# Reading a nanobody's interface with a GH25 lysozyme

The target is a GH25 family lysozyme from Limosilactobacillus, or possibly one domain of it.

Target sequence: MALYFTDVFSGSADWIVTDPHAQGTIVKVSQGTGYVNPKYEYQYSLAKTNGRLLGLYHYAGGNDPVAEATYFLNHIQEKIGEAVLAIDWEQYQNAAWGNTNWVRKFVDEVHRQTNV

Starting nanobody: DVQLVESGGGSVQAGGSLRLSCAASGKTSFIQGMGWFRQAPGKEREGVAAGRTFDGSTYYADSVKGRFTVSLDNAENTVYLQMNSLKPEDTALYYCAATFVYSRNYLNEELYIYWGQGTQVTVSS

Predicted complex (target, then binder):
Amino acid sequence: MALYFTDVFSGSADWIVTDPHAQGTIVKVSQGTGYVNPKYEYQYSLAKTNGRLLGLYHYAGGNDPVAEATYFLNHIQEKIGEAVLAIDWEQYQNAAWGNTNWVRKFVDEVHRQTNV
Amino acid sequence: DVQLVESGGGSVQAGGSLRLSCAASGKTSFIQGMGWFRQAPGKEREGVAAGRTFDGSTYYADSVKGRFTVSLDNAENTVYLQMNSLKPEDTALYYCAATFVYSRNYLNEELYIYWGQGTQVTVSS
Repeated sequence: MALYFTDVFSGSADWIVTDPHAQGTIVKVSQGTGYVNPKYEYQYSLAKTNGRLLGLYHYAGGNDPVAEATYFLNHIQEKIGEAVLAIDWEQYQNAAWGNTNWVRKFVDEVHRQTNV
Repeated sequence: DVQLVESGGGSVQAGGSLRLSCAASGKTSFIQGMGWFRQAPGKEREGVAAGRTFDGSTYYADSVKGRFTVSLDNAENTVYLQMNSLKPEDTALYYCAATFVYSRNYLNEELYIYWGQGTQVTVSS
């Protein structure tokens, strides 16, 4: 049976995190090397206190994948090991779109720094 | 790296069934999506069916909904494609693919990093 996960970013309403039907929530943390979701700590804390399975994602900007991985991880240090870590790979605002080797390098670096 | 090995292809008459398997080996713990793509002669490769590993979500092309079923065995790192009610237009080389990315739709081939060599499915009328 598939789990029901909700997905939130800075524009998301709070009820998406508190939806009693959701079993997990994945929260946007960062994008590129210069953006952090200003609601991410709040959204993550709300998901956690509602007993959700936890996820954290970085949105690919297409800068150096090692720099983007480092930027992402620097904002989530205490949460590593608590949440599924993910890379959101979409065409919009992503200078690396079409280069799947970028994704491999990002994920390899996340693994190297966190061993998860 | 990840290696993908497909099996189960073959020839079948229209209305028949086949079950494809794809076993992943190597760095499989990072896989967040696995799926099936197909390419018929003279056509572009298209997404057929895919699954997301951590929550079990599944995705299907409209042309196969109700006839094909994708399933994931996370313990064996294997994705299956059960193909029922096969039609001649299902004839194609079927590829297994895997990705590390989070996505809201896993039928987009641009997401996929690792690819199998393909297994031929031929449906005769």

Numbering is sequential along each chain, with no antibody scheme. The site spans strands bearing target Phe5, Asp7, Ile26 and Val84 through Glu90, nearby loops, and a helix bearing Val103, Val107 and His111. All structures and binding outcomes here come from computation, not measurement.

Each trial modifies the current lead, initially the starting nanobody. Substitutions are always in the binder.

## CDR2 and the helix face

Binder Ser57 grazes target Ala2, and Phe100 rests on target Val107. Does predicted binding rise after Ser57Pro + Phe100Tyr?

No, it falls sharply, with no reliable pose. Proline may strain the backbone, or the hydroxyl may suit a nonpolar surface poorly; neither is tested alone.

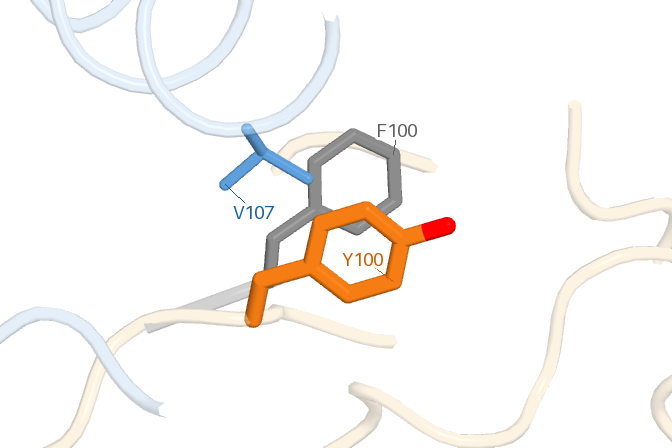
Phe100Tyr beside target Val107, with the old side chain gray, the new one orange and target residues blue. Each close-up shows one of several predicted models, with close polar atoms joined by dashes; only those that persist from model to model count as bonds in the text.

Binder Asp55 forms a backbone-to-backbone hydrogen bond with target Leu3 and lies against target Phe5. Is Asp55Ser favourable?

No, it is predicted to be unfavourable, and the pose becomes uncertain. Serine has the same backbone groups, so aspartate's side chain may help shape the loop.

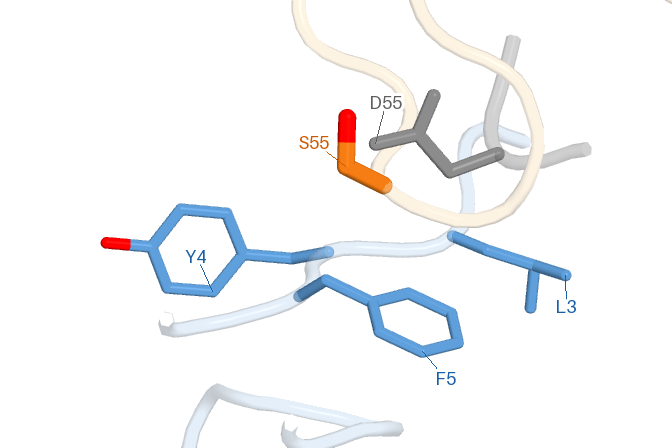
Asp55Ser with target Leu3, Tyr4 and Phe5.

How would binding shift with Asp55Val, at that same contact with target Leu3 and Phe5?

It is predicted to weaken greatly, without a dependable pose. Branched, nonpolar valine may fit the loop's conformation poorly.

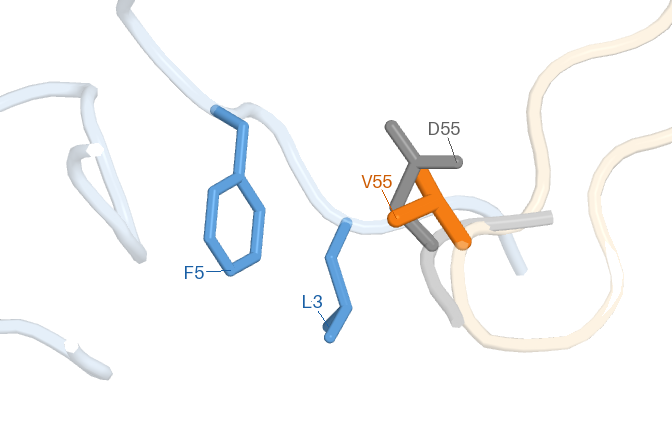
Asp55Val, laid onto the earlier design's pose, with target Leu3 and Phe5.

## The central strand and Trp97 loop

Binder Gln32 hydrogen-bonds to the backbone of target Leu85. Binder Tyr102 sits among target Ile26, Ala86 and Asp88, hydrogen-bonding to Asp7 and pairing backbones with Ile87. Does Gln32Phe + Tyr102Asn reduce affinity?

Yes, predicted affinity decreases, and placement is uncertain. Asparagine probably cannot fill tyrosine's space, though the pairing obscures the cause.

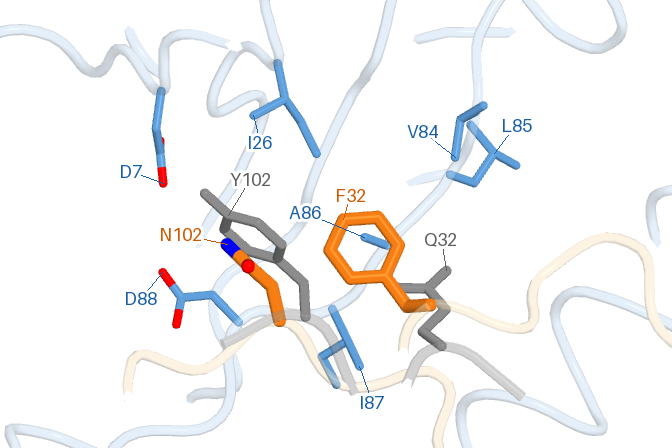
Gln32Phe + Tyr102Asn with target Asp7, Ile26 and Val84 through Asp88.

Binder Glu110 only brushes target Trp89, Trp97 and Thr100. With Glu110Lys, is binding predicted to drop?

No, it is predicted to rise. Lys110 and binder Leu111 settle against target Trp97, and binder Arg104 gains a hydrogen bond to target Tyr57. Lysine's long, positive side chain plausibly suits an aromatic ring near acidic residues. This becomes the current lead.

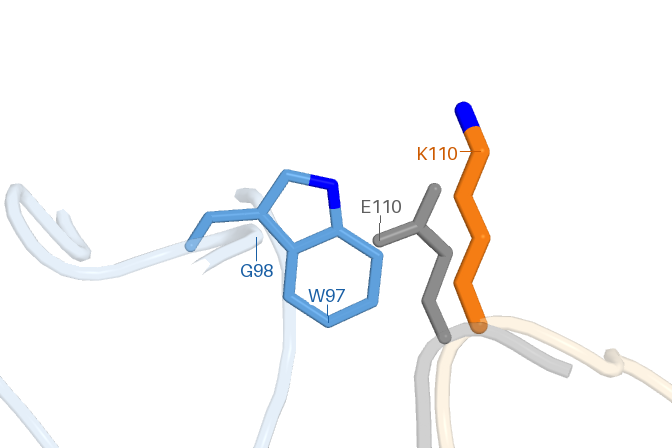
Glu110Lys with target Trp97 and Gly98.

## CDR1 and its CDR3 partners

Binder Gly33 has no lasting target contact. Does predicted binding rise after Gly33Ala?

No, it falls steeply. Ala33 also makes no lasting contact. Binder Ile113 leaves target Arg104, while binder Asp1 gains a salt bridge to it, among other new contacts. These shifts do not explain the loss; the methyl may crowd the binder internally.

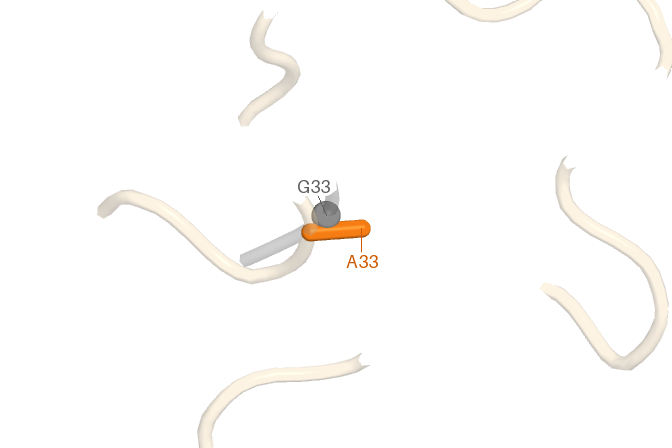
Gly33Ala, with no target residue close enough to draw.

Binder Gln32 bonds to target Leu85's backbone, and Val101 nestles against target Trp89 and Val103. Is Gln32Trp + Val101Thr favourable?

No, it is predicted to be strongly unfavourable, with no trustworthy pose. Tryptophan may be too bulky, or threonine too polar for this hydrophobic patch.

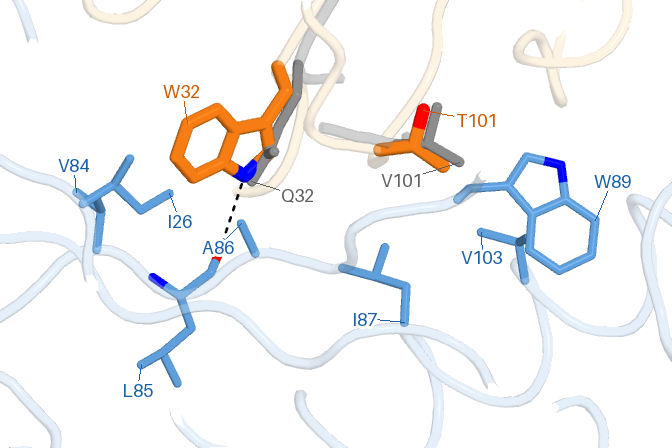
Gln32Trp + Val101Thr with target Val84 through Ile87, Trp89 and Val103.

Binder Phe30 lies on target Val107 and His111, while Tyr112 skims target Thr100. How would binding shift with Phe30Leu + Tyr112Ile?

It is expected to weaken greatly. Leu30 keeps both partners, Ile112 has no steady one, and binder Arg104 loses its bond to target Tyr57. A disturbed CDR3 is possible, but neither substitution is isolated.

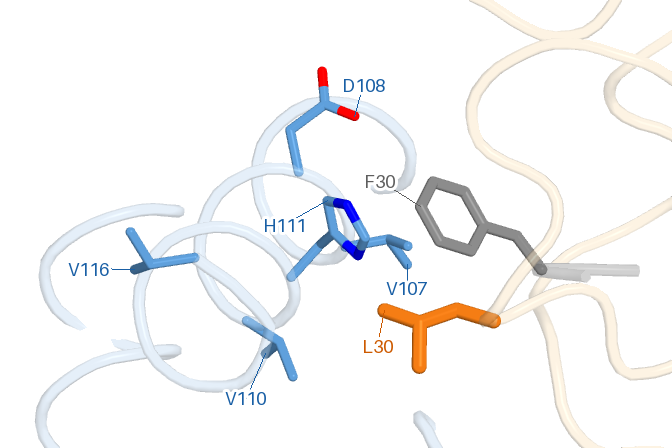
Phe30Leu with target Val107, Asp108, His111 and Val116.

Binder Gln32 still bonds to target Leu85, and Leu111 touches target Trp97. Does Gln32Phe + Leu111Ile reduce affinity?

No, predicted affinity increases. Phe32 trades the hydrogen bond for contact with target Val84 and Ala86, while Ile111 moves to target Trp89. Both plausibly improve hydrophobic fit, and both enter the current lead. Phe32's presence here casts suspicion on Tyr102Asn in the earlier pairing.

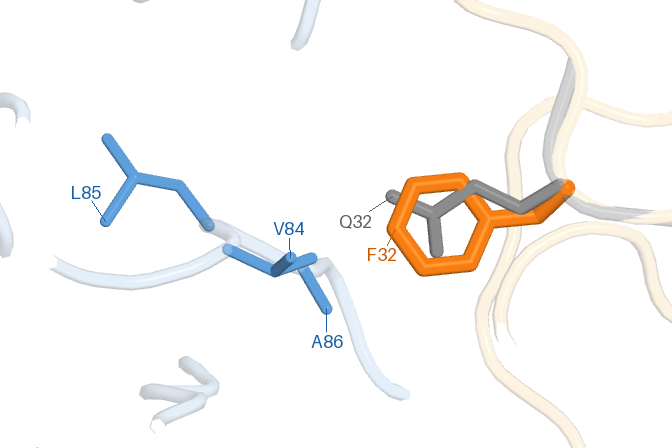
Gln32Phe with target Val84, Leu85 and Ala86.

## The pocket by Asp7

Binder Val101 touches target Trp89 and Val103; Tyr102 occupies the pocket of target Asp7, Ile26, Ala86 and Asp88, now also touching Tyr57. With Val101Ile + Tyr102Ile, is binding predicted to drop?

Yes, it is predicted to drop sharply, and no convincing pose emerges. Ile102 lacks the ring and hydroxyl, though Ile101 could also crowd its neighbours.

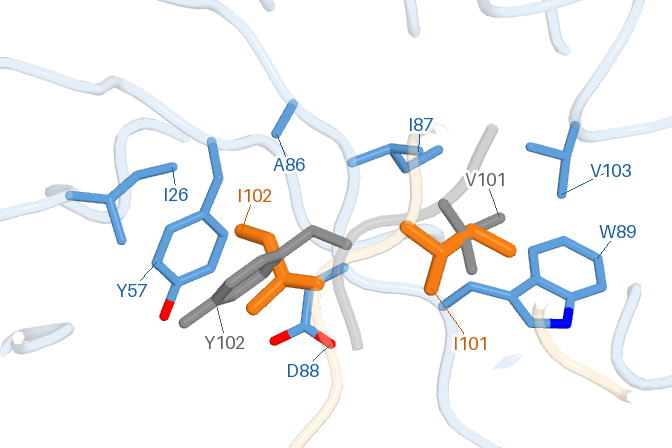
Val101Ile + Tyr102Ile with target Ile26, Tyr57, Asp88, Trp89 and Val103.

Binder Tyr102 hydrogen-bonds to target Asp7 within that pocket. Does predicted binding rise after Tyr102Trp?

No, it falls far. Trp102 keeps the backbone bond to target Ile87 and touches Phe5, Ile26 and Ala86, but loses Asp7, Tyr57 and Asp88. Binder Ile111 and Ile113 lose contacts too. Aromatic character alone seems insufficient.

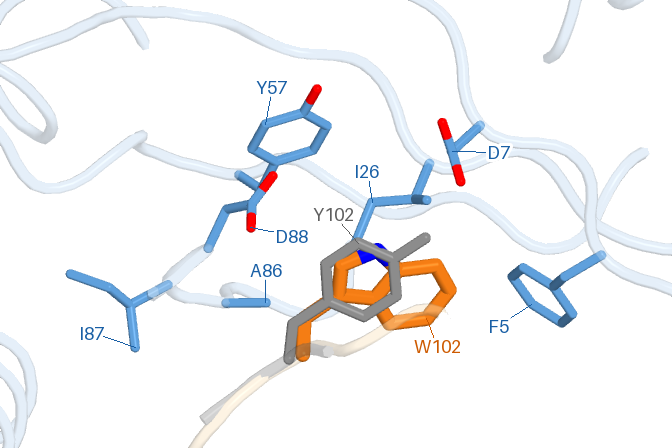
Tyr102Trp with target Phe5, Asp7, Ile26, Tyr57 and Ala86 through Asp88.

Is Tyr102Met, replacing the same partner of target Asp7, favourable?

No, it is predicted to be very unfavourable. Met102 touches target Ile26, Tyr57 and Asp88 and adds a backbone bond to Trp89, but the Asp7 bond disappears, as does binder Arg104's bond to target Tyr57. Flexible packing apparently cannot replace a hydroxyl-tipped ring.

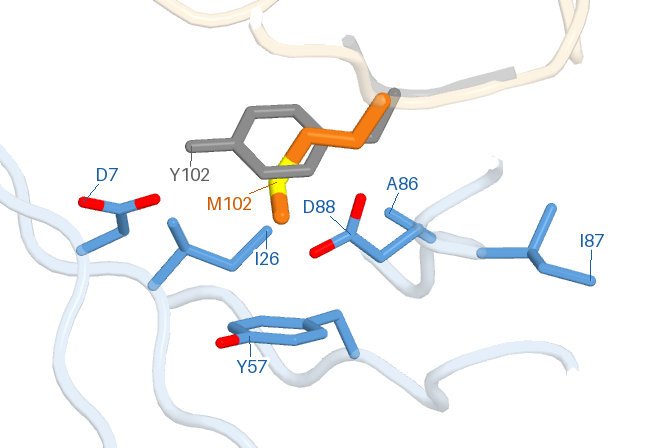
Tyr102Met with target Asp7, Ile26, Tyr57 and Ala86 through Asp88.

## Around the pocket

Binder Asp55 meets target Leu3 and Phe5, and Phe100 touches target Arg104 and Val107. How would binding shift with Asp55Tyr + Phe100Trp?

It is predicted to weaken greatly. Tyr55 touches target Phe5 and Leu53 but loses the Leu3 bond; Trp100 retains only Val107. Binder Lys27 loses its salt bridge to target Asp108, and Tyr102 loses some pocket contacts. Either larger ring may displace the binder.

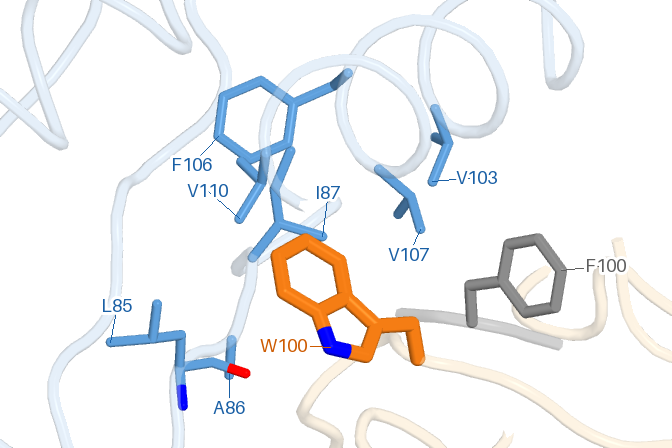
Phe100Trp with target Leu85 through Ile87, Val103, Phe106 and Val107.

Binder Tyr112 makes only glancing contact with target Thr100. Does Tyr112Arg reduce affinity?

Yes, predicted affinity decreases greatly, and the pose is unreliable. So faint a contact cannot explain this; tyrosine may support CDR3's fold.

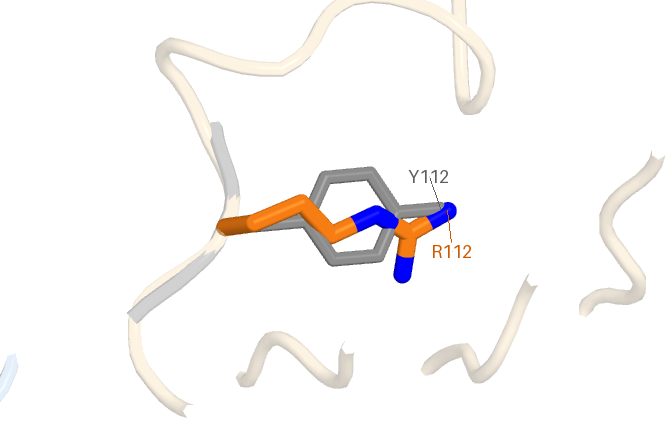
Tyr112Arg, laid onto the earlier design's pose, with no target residue close enough to draw.

Binder Tyr102 sits by target Asp7 and Asp88, and Ile111 rests on target Trp89. With Tyr102Glu + Ile111Tyr, is binding predicted to drop?

Yes, it is predicted to drop steeply, with no settled pose. The aspartates probably repel glutamate, though Tyr111 may contribute.

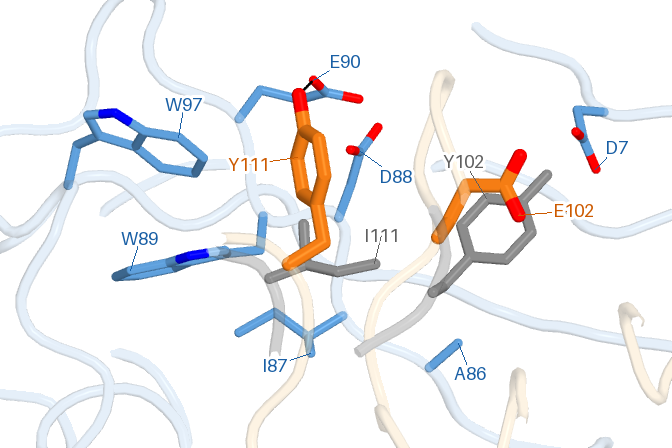
Tyr102Glu + Ile111Tyr with target Asp7, Asp88, Trp89, Glu90 and Trp97.

Binder Tyr102 shares target Asp7 and Asp88 with binder Arg104. Does predicted binding rise after Tyr102Lys?

No, it falls sharply. Lys102 forms salt bridges to both aspartates, but binder Arg104 loses its own, along with its bond to target Tyr57. Lysine seems to compete for charges already paired, whereas neutral tyrosine can share them.

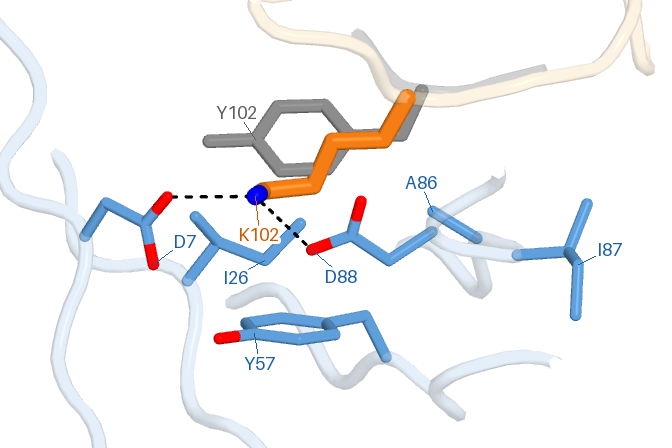
Tyr102Lys with target Asp7, Ile26, Tyr57 and Ala86 through Asp88.

## The edges of the site

Binder Phe30 lies against target Val107 and His111. Is Phe30Arg favourable?

Yes, it is predicted to be favourable. Arg30 keeps both contacts and adds a salt bridge to target Asp108. Its hydrocarbon stem probably preserves packing while its tip pairs with the acid. It joins the current lead.

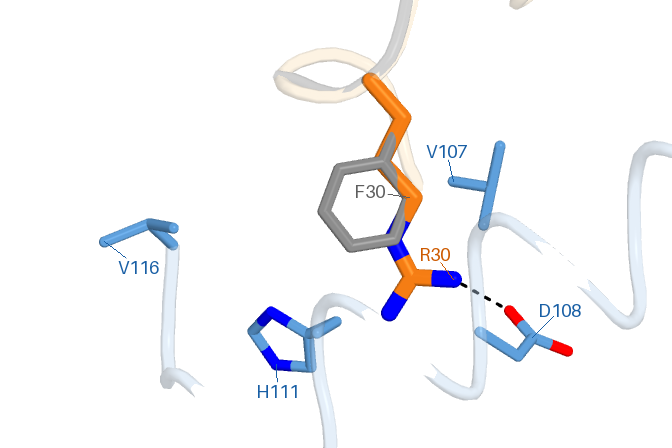
Phe30Arg with target Val107, Asp108, His111 and Val116.

Binder Asn108 lightly touches target Trp97. How would binding shift with Asn108Trp?

It is predicted to weaken. Trp108 lies against target Trp97, and binder Val101 gains contact with target Ile87. The added contacts leave the decline unexplained.

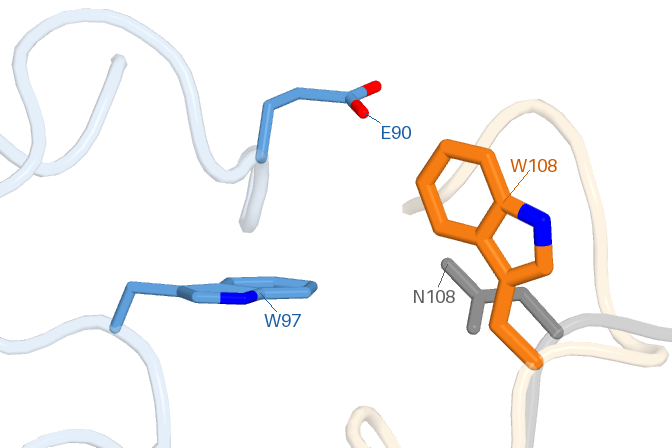
Asn108Trp with target Glu90 and Trp97.

## What this target wants

The best design carries Phe30Arg + Gln32Phe + Glu110Lys + Leu111Ile. Its predicted binding is far better than the start's, and its interface is modelled with confidence.

Final nanobody: DVQLVESGGGSVQAGGSLRLSCAASGKTSRIFGMGWFRQAPGKEREGVAAGRTFDGSTYYADSVKGRFTVSLDNAENTVYLQMNSLKPEDTALYYCAATFVYSRNYLNEKIYIYWGQGTQVTVSS

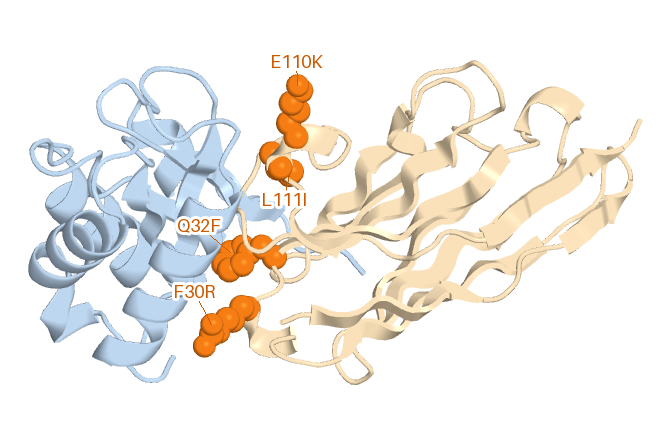
The final complex, with the target pale blue, the binder pale orange and side chains that differ from the start as orange spheres.

At the centre, the predictions favor binder Tyr102, with its ring in the pocket and its hydrogen bond to target Asp7, beside binder Arg104 pairing with target Asp7, Asp88 and Glu90.

Around this, they favor hydrophobic side chains: binder Phe32 on target Val84 and Ala86, Phe54 on target Phe5, Phe100 and Ile113 on the helix, and Val101 and Ile111 on target Trp89. Support for Phe32 and Ile111 is joint, and Phe54 and Ile113 are never varied. At the edges, long positive side chains suit binder position 30, near target Asp108, and position 110, against target Trp97.

The predictions discourage replacing binder Tyr102 or Asp55, adding bulk at Asn108, and treating Gly33 or Tyr112 as free to change because they hardly meet the target. Above all, they disfavor new contacts that displace existing ones.